Q: What chemical problem does this site pose?

A: The target, a DUF3047 domain-containing protein from Gammaproteobacteria bacterium HGW-Gammaproteobacteria-1, offers strands and loops where aromatic side chains mingle with arginines. A binder has to cover greasy surface while accommodating charged and polar groups.

Q: Here is the target: MKHLGWLAFLPLLLAAEALRVDVAHFSTGDMAGWQERQFRGTTHYALGDDQGRRALRADSHAAASGLFREIEVDLAATPYLHWSWKVDGVLHGNDERSRGGDDYAARIYVVFSGGLWFWRTRAVNYVWSSHQHIERTWLNAYTGNARMIAVESGATHAGKWIHERRDVRADYRRLFGEEPGRIVAVALMTDTDNTGATAGAWYGDIWFSAE

And here is the starting 74-residue minibinder: MKKEFKDDPEFKESMLEIYEEIKDKNLEEVPYLLFIIYIELKSVFDKLDLDVDEYVFNPEKFIKLLEKFKEKHQ

Predicted starting complex, target first:
Amino acid sequence: MKHLGWLAFLPLLLAAEALRVDVAHFSTGDMAGWQERQFRGTTHYALGDDQGRRALRADSHAAASGLFREIEVDLAATPYLHWSWKVDGVLHGNDERSRGGDDYAARIYVVFSGGLWFWRTRAVNYVWSSHQHIERTWLNAYTGNARMIAVESGATHAGKWIHERRDVRADYRRLFGEEPGRIVAVALMTDTDNTGATAGAWYGDIWFSAE
Amino acid sequence: MKKEFKDDPEFKESMLEIYEEIKDKNLEEVPYLLFIIYIELKSVFDKLDLDVDEYVFNPEKFIKLLEKFKEKHQ
């Protein structure tokens, strides 16, 4: 019983570390579990080094393809999604709410199960917007089952690594007015196929945690 | 008697709903919709012994599958 003082500290530290679900380990050169799907042309995704920081590089030239990873996440235990990203710049003159302007220099999205009702699959999209006010939300141009949140916007922070931390349960409730169902995937995409533009981005590691 | 997966009322309703969602859309738009639901669609297509990639990237083939299913199960 005399060791409980120090051991009480250790279990708390272990519990915090054990409440982390790693989605992307790009910093270690690991692409395990990531799959690409191409819609038009190919955005080029490759692990690279950005001034000593190993990360995923995306280069898109009039192209759309995404990477996704199937993953199970207990949002009750680990509701906070963390990631970092950097964009070379943003698109210009596109109406992101329209189909013709539905291109982004960077986005990460979380996919929620529809079960046997597979068309009711929902997605929360965290985007680096070209011009929307930060925290603005809107419906995806193709479906109301995908909803967008501008977490970064404009060129002011372009060229800089930014770390994002989002309460996914709270964001889902705000967007859909319901409690989220089961997560089935996390995806990322840099796309330019609707505008025909060029975009470049970096994606760092991605994880869910308690804080 | 155990019903086949394709006779499940929830599955039937889902097939009709996606058909209504996409039947009038431009064919170029359909793959974007299917990407959002890709993981779940793959799970369903595996149960049907269908290769989901043959349909996600060929929207005319996907729409024909839905029409055939609608005719058979209405």

How are its mutants judged?

A: Every structure and effect on binding is a computational prediction, not a measurement. Each mutant is made from, and compared with, the best design so far.

Q: Binder L33, in helix 2, rests on target Y142 and T143, while loop residue D53 pairs with target R37. Does L33F+D53E make the binder stick better?

A: No, predicted binding worsens, and the binder has no reliable placement. The ring may crowd its neighbours, but neither substitution is tested alone.

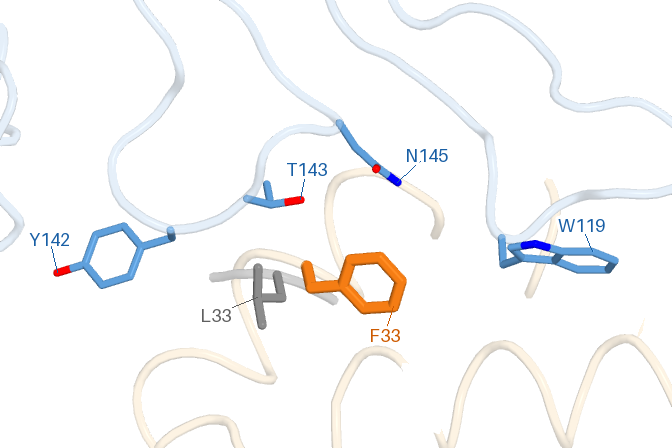
L33F beside target W119, Y142, T143 and N145, with the old side chain gray, the new one orange and target residues blue. These views use one predicted model apiece and draw its polar contacts as dashes; the text goes by what most predictions agree on, which may be fewer bonds.

Q: In helix 1, S14 hydrogen-bonds to the target's L116 backbone and touches W117 and F118. Binder E17 meets target W119 and pairs with R120. Is S14W+E17I better or worse?

A: Worse; modelled binding drops, leaving the pose uncertain. Added bulk, the lost charge or both could be responsible.

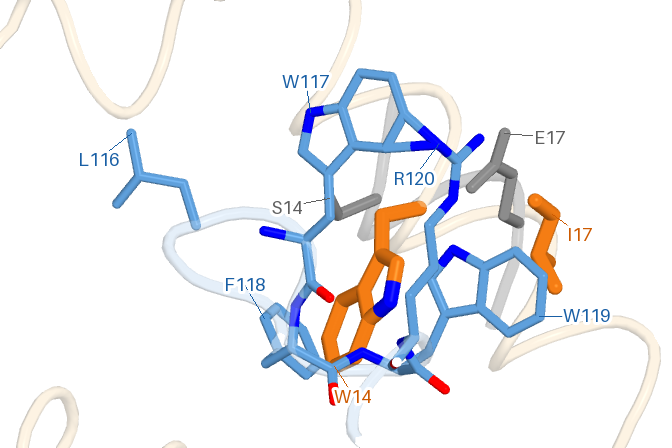
S14W+E17I laid onto the earlier pose, with target L116, W117, F118, W119 and R120.

Q: Binder I39, in helix 2, lies against target F68, E70 and V184. Should I worry about I39E?

A: Yes, binding is predicted to worsen, and no convincing complex emerges. A carboxylate probably suits neither the hydrophobic neighbours nor the negative E70.

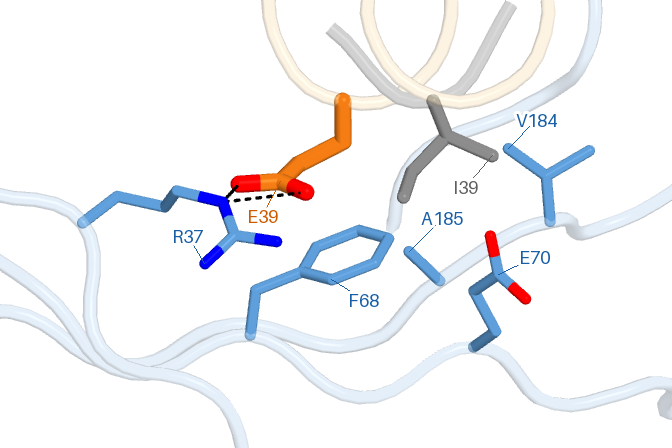
I39E with target F68, E70 and V184.

Q: Returning to binder E17, beside target W119 and R120, should E17D bind worse than the best design so far?

A: No, it should bind about the same. D17 keeps W119 but loses the salt bridge, and binder E40 loses its bond to the target's G114 backbone. That salt bridge appears dispensable.

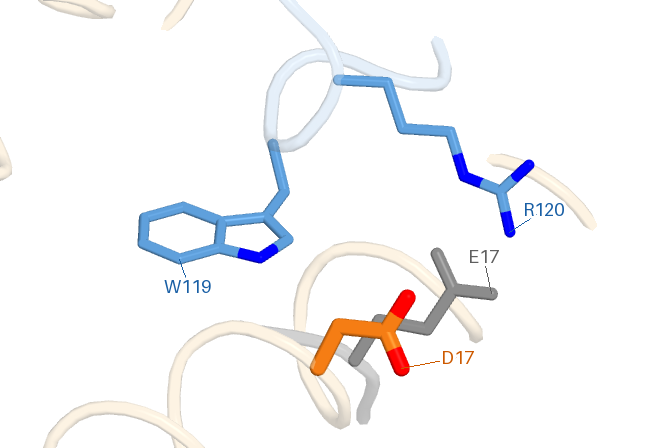
E17D with target W119 and R120.

Q: In helix 2, E40 hydrogen-bonds to target S113 and the G114 and G115 backbone, and touches F118 and T121. Does E40Q tighten binding?

A: No, predicted binding stays roughly where it was. Q40 retains the S113 and G115 bonds, though some packing on the target's strands disappears elsewhere. Hydrogen bonding may matter more here than charge.

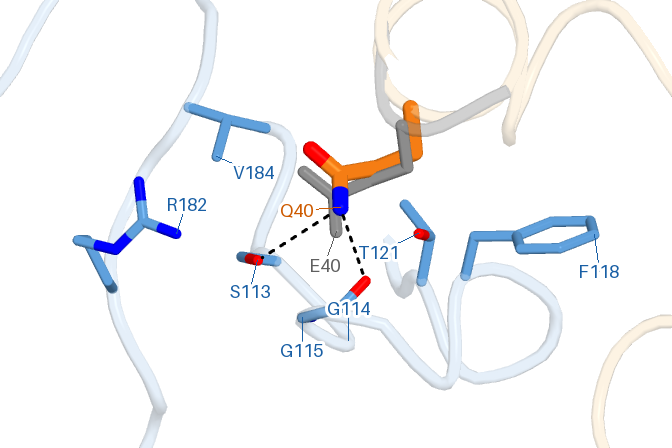
E40Q with target S113, G114, G115, F118 and T121.

Q: Binder E29, early in helix 2, leans on target Y142 and forms a salt bridge with R99. Is E29Q a gain or a loss?

A: A predicted loss, with no dependable pose. Since glutamine is nearly the same size, the negative charge is probably what counts.

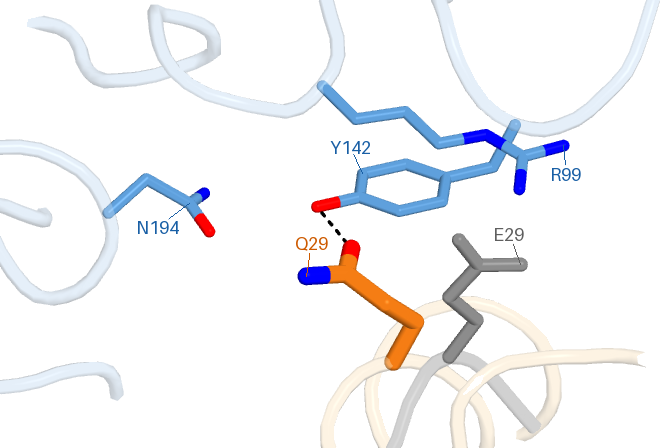
E29Q with target R99, Y142 and N194.

Q: M15, in helix 1, touches target F118. Might M15I wreck binding?

A: No, it seems to leave modelled binding alone. I15 still meets F118, suggesting that either hydrophobic shape serves.

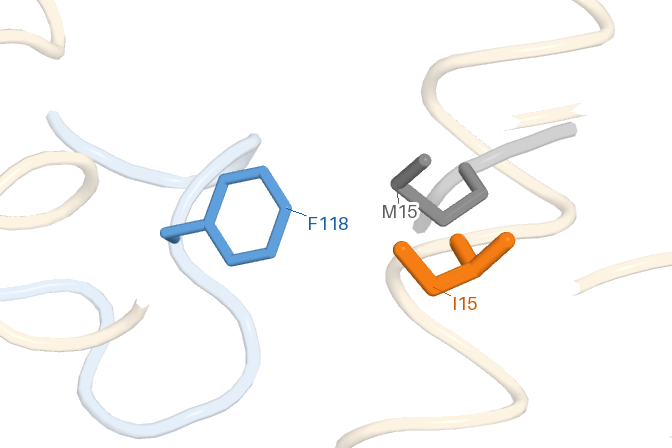
M15I with target F118.

Q: Binder loop residue K25 sits near the like-charged target R99, and binder L33 contacts target Y142 and T143. Should K25T+L33P bind worse?

A: No, the prediction is about the same. T25 has no stable contact, and P33 only grazes target F39. Helix 1 loses some contacts with target W117 and F118, while binder F35 gains target G66 and A187. These shifts may offset one another.

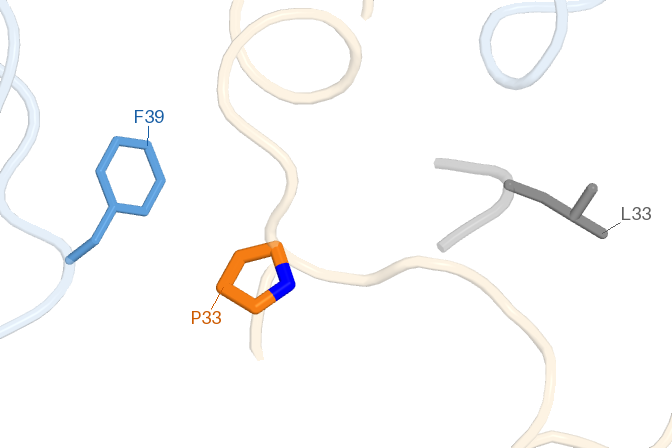
L33P with target F39, the old binder laid onto the new pose.

Q: Binder E28, in helix 2, forms a salt bridge with target R40. Does E28D improve the grip?

A: No, computed binding hardly moves. The shorter D28 has no lasting contact, so this bridge probably contributes little.

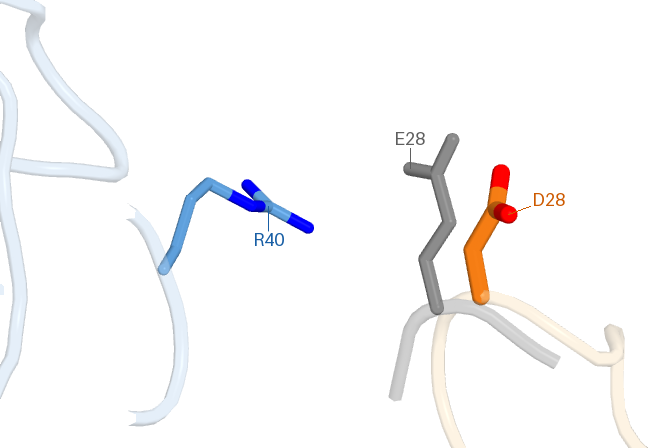
E28D with target R40.

Q: V44, in helix 2, sits against target F118. If I order V44L, should I expect better or worse binding?

A: Expect worse; the binder cannot be placed with confidence. One extra carbon and different branching may spoil a snug fit.

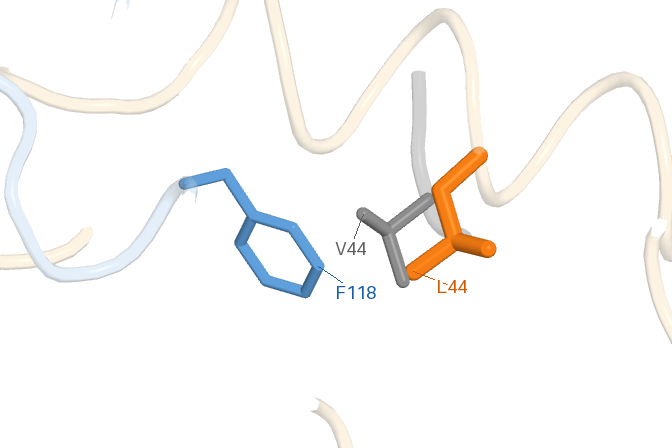
V44L with target F118.

Q: Binder S14 bonds to the target's L116 backbone, and binder E40 to target S113, G114 and G115. Is S14N+E40D cause for concern?

A: No, predicted binding holds level. N14 keeps serine's contacts, and D40 bonds to target S113, T121 and the G114 backbone, although binder E17 loses its salt bridge. Compact polar replacements seem acceptable at both positions.

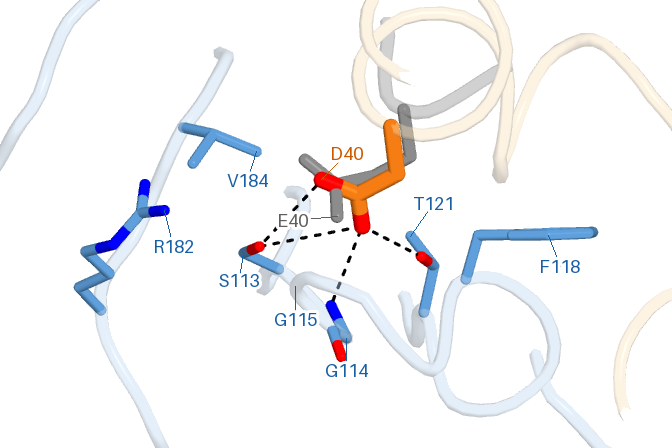
E40D with target S113, G114, G115 and T121.

Q: Should E40L, at that same hydrogen-bonding position, bind worse than the best design so far?

A: Yes, it is predicted to, and its pose is unresolved. Unlike glutamate, glutamine or aspartate, leucine offers no side-chain hydrogen bonds, which likely leaves the target loop's polar groups unsatisfied.

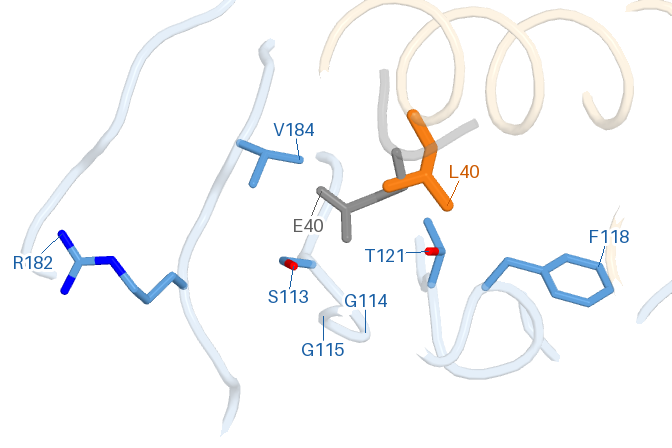
E40L with target S113, G114, G115 and T121.

Q: E21, in helix 1, just brushes target Y142, and L41, in helix 2, contacts target F118. Does E21Q+L41F stick better?

A: No, modelled binding weakens, without a trustworthy pose. Crowding at F118 is plausible, but the lost charge cannot be excluded.

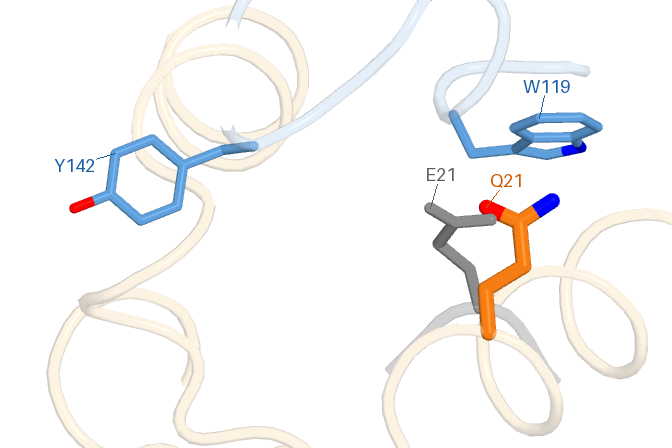
E21Q laid onto the earlier pose, with target W119 and Y142.

Q: Binder L65, in helix 3, has no consistent target contact. Is L65F better or worse?

A: Neither, by prediction. F65 also stays off the interface, which probably explains it. The starting sequence remains the best design so far.

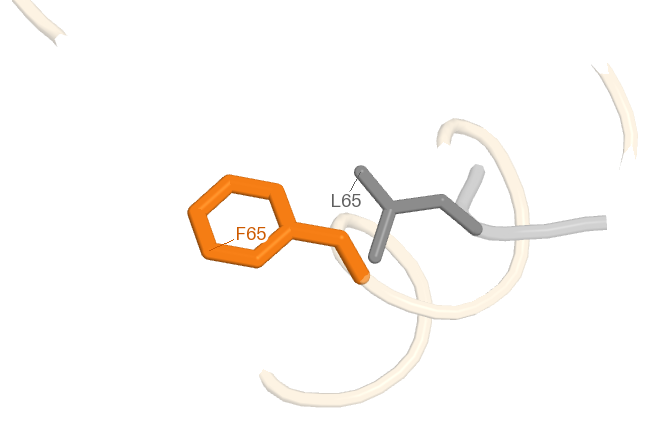
L65F, with no target residue close enough to draw.

Q: I18, in helix 1, presses against target F118 and W119. Should I worry about I18A?

A: No, it should enhance binding, and it is carried forward. A18 makes no persistent contact in this mutant, so the contacts do not explain the gain. Perhaps a smaller side chain lets the aromatic loop settle more comfortably.

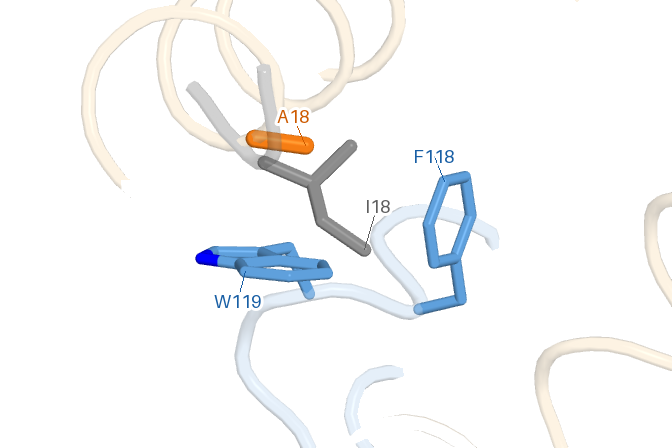
I18A with target F118 and W119.

Q: In helix 2, F35 now touches target R37, F39 and M189, while binder I39 touches target F68, E70, V184 and A185. Should F35L+I39N bind worse?

A: Yes, it is expected to, so it is dropped. L35 keeps only target F39, N39 merely skims its patch, and binder D53 loses its bridge to target R37. Reduced hydrophobic coverage of the strands is a likely cause, from either substitution or both.

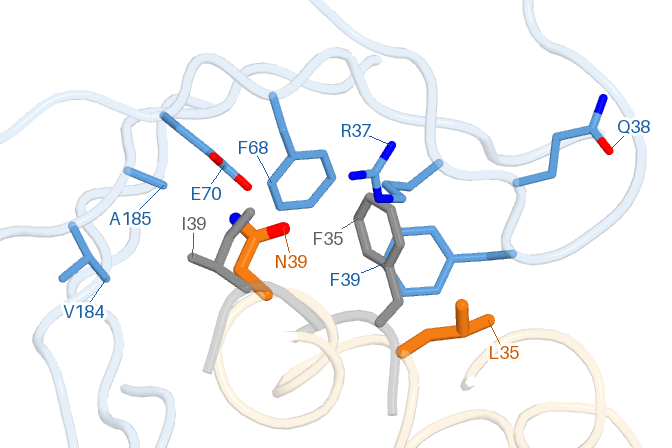
F35L+I39N with target R37, F39, F68, E70, V184 and A185.

Q: Binder P31, in helix 2, scarcely reaches target F39. Does P31K make the binder stick better?

A: Yes, predicted binding improves greatly, and P31K joins I18A. K31 lies along target F39 and hydrogen-bonds to its backbone, despite the positive R40 nearby. Binder S14 gains a backbone hydrogen bond to target W119, while binder I22 and L33 lose contact with that ring. The lysine's bond may anchor the helix, and removing proline may also help.

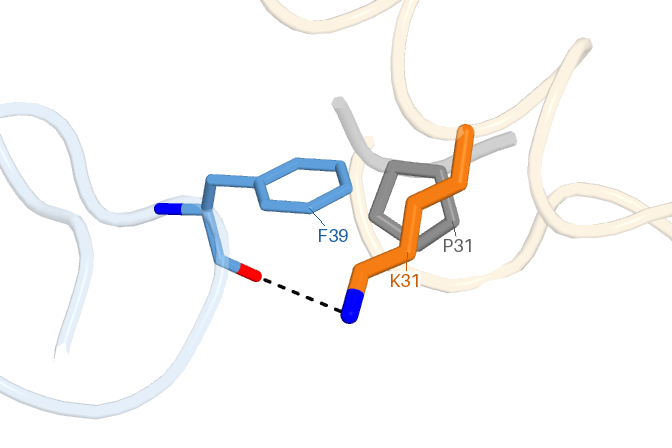
P31K with target F39.

Q: Binder I39 contacts target F68, E70 and V184, and binder loop residue F57 now rests on target Q38 and F39. Is I39P+F57N better or worse?

A: Better; modelled binding improves, and both substitutions are kept. P39 sits on target F68 and A185, while N57 only brushes target Q38. Binder E21 gains a salt bridge with target R120, and target W119 gains binder I22 but loses binder I37. Compact, nonpolar proline may suit this patch, though neither substitution can take sole credit.

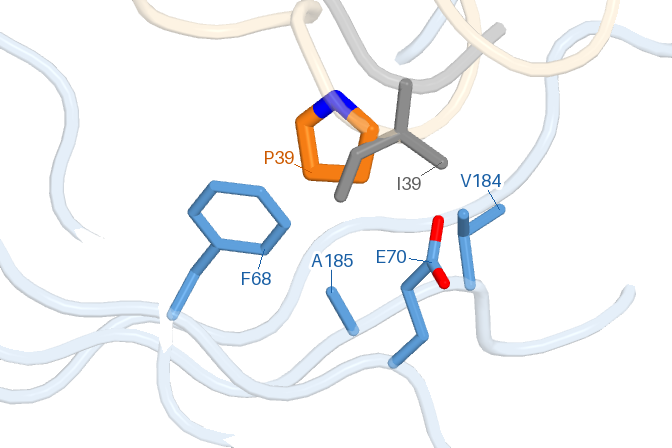
I39P with target F68, E70, V184 and A185.

Q: Which design comes out best overall?

A: I18A+P31K+I39P+F57N, which has a confidently modelled interface and is predicted to bind far better than the start.

Its sequence is: MKKEFKDDPEFKESMLEAYEEIKDKNLEEVKYLLFIIYPELKSVFDKLDLDVDEYVNNPEKFIKLLEKFKEKHQ

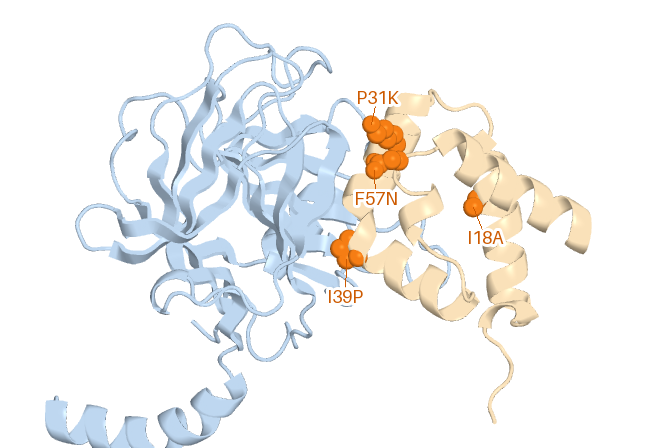
The final complex, with the target pale blue, the binder pale orange and side chains that differ from the start as orange spheres.

Q: So what does this target want from a binder?

A: The predictions favor a close hydrophobic fit around target F118, supplied by binder F11, M15, I37, L41 and V44, with a small residue at binder position 18 beside target W119. On the target's strands, they favor an aromatic at binder position 35, a nonpolar residue at 39 and, above all, lysine at 31 reaching the target's backbone.

They also favor a modest polar side chain at binder position 14, a hydrogen-bonding one at 40 and an acid at 29 facing target R99. The salt bridges from binder positions 17 and 28 look optional. They argue against an acid at 39, leucine at 40 and extra bulk at 44. Large aromatics at 14, 33 and 41 are suspect too, though that evidence comes only from paired substitutions.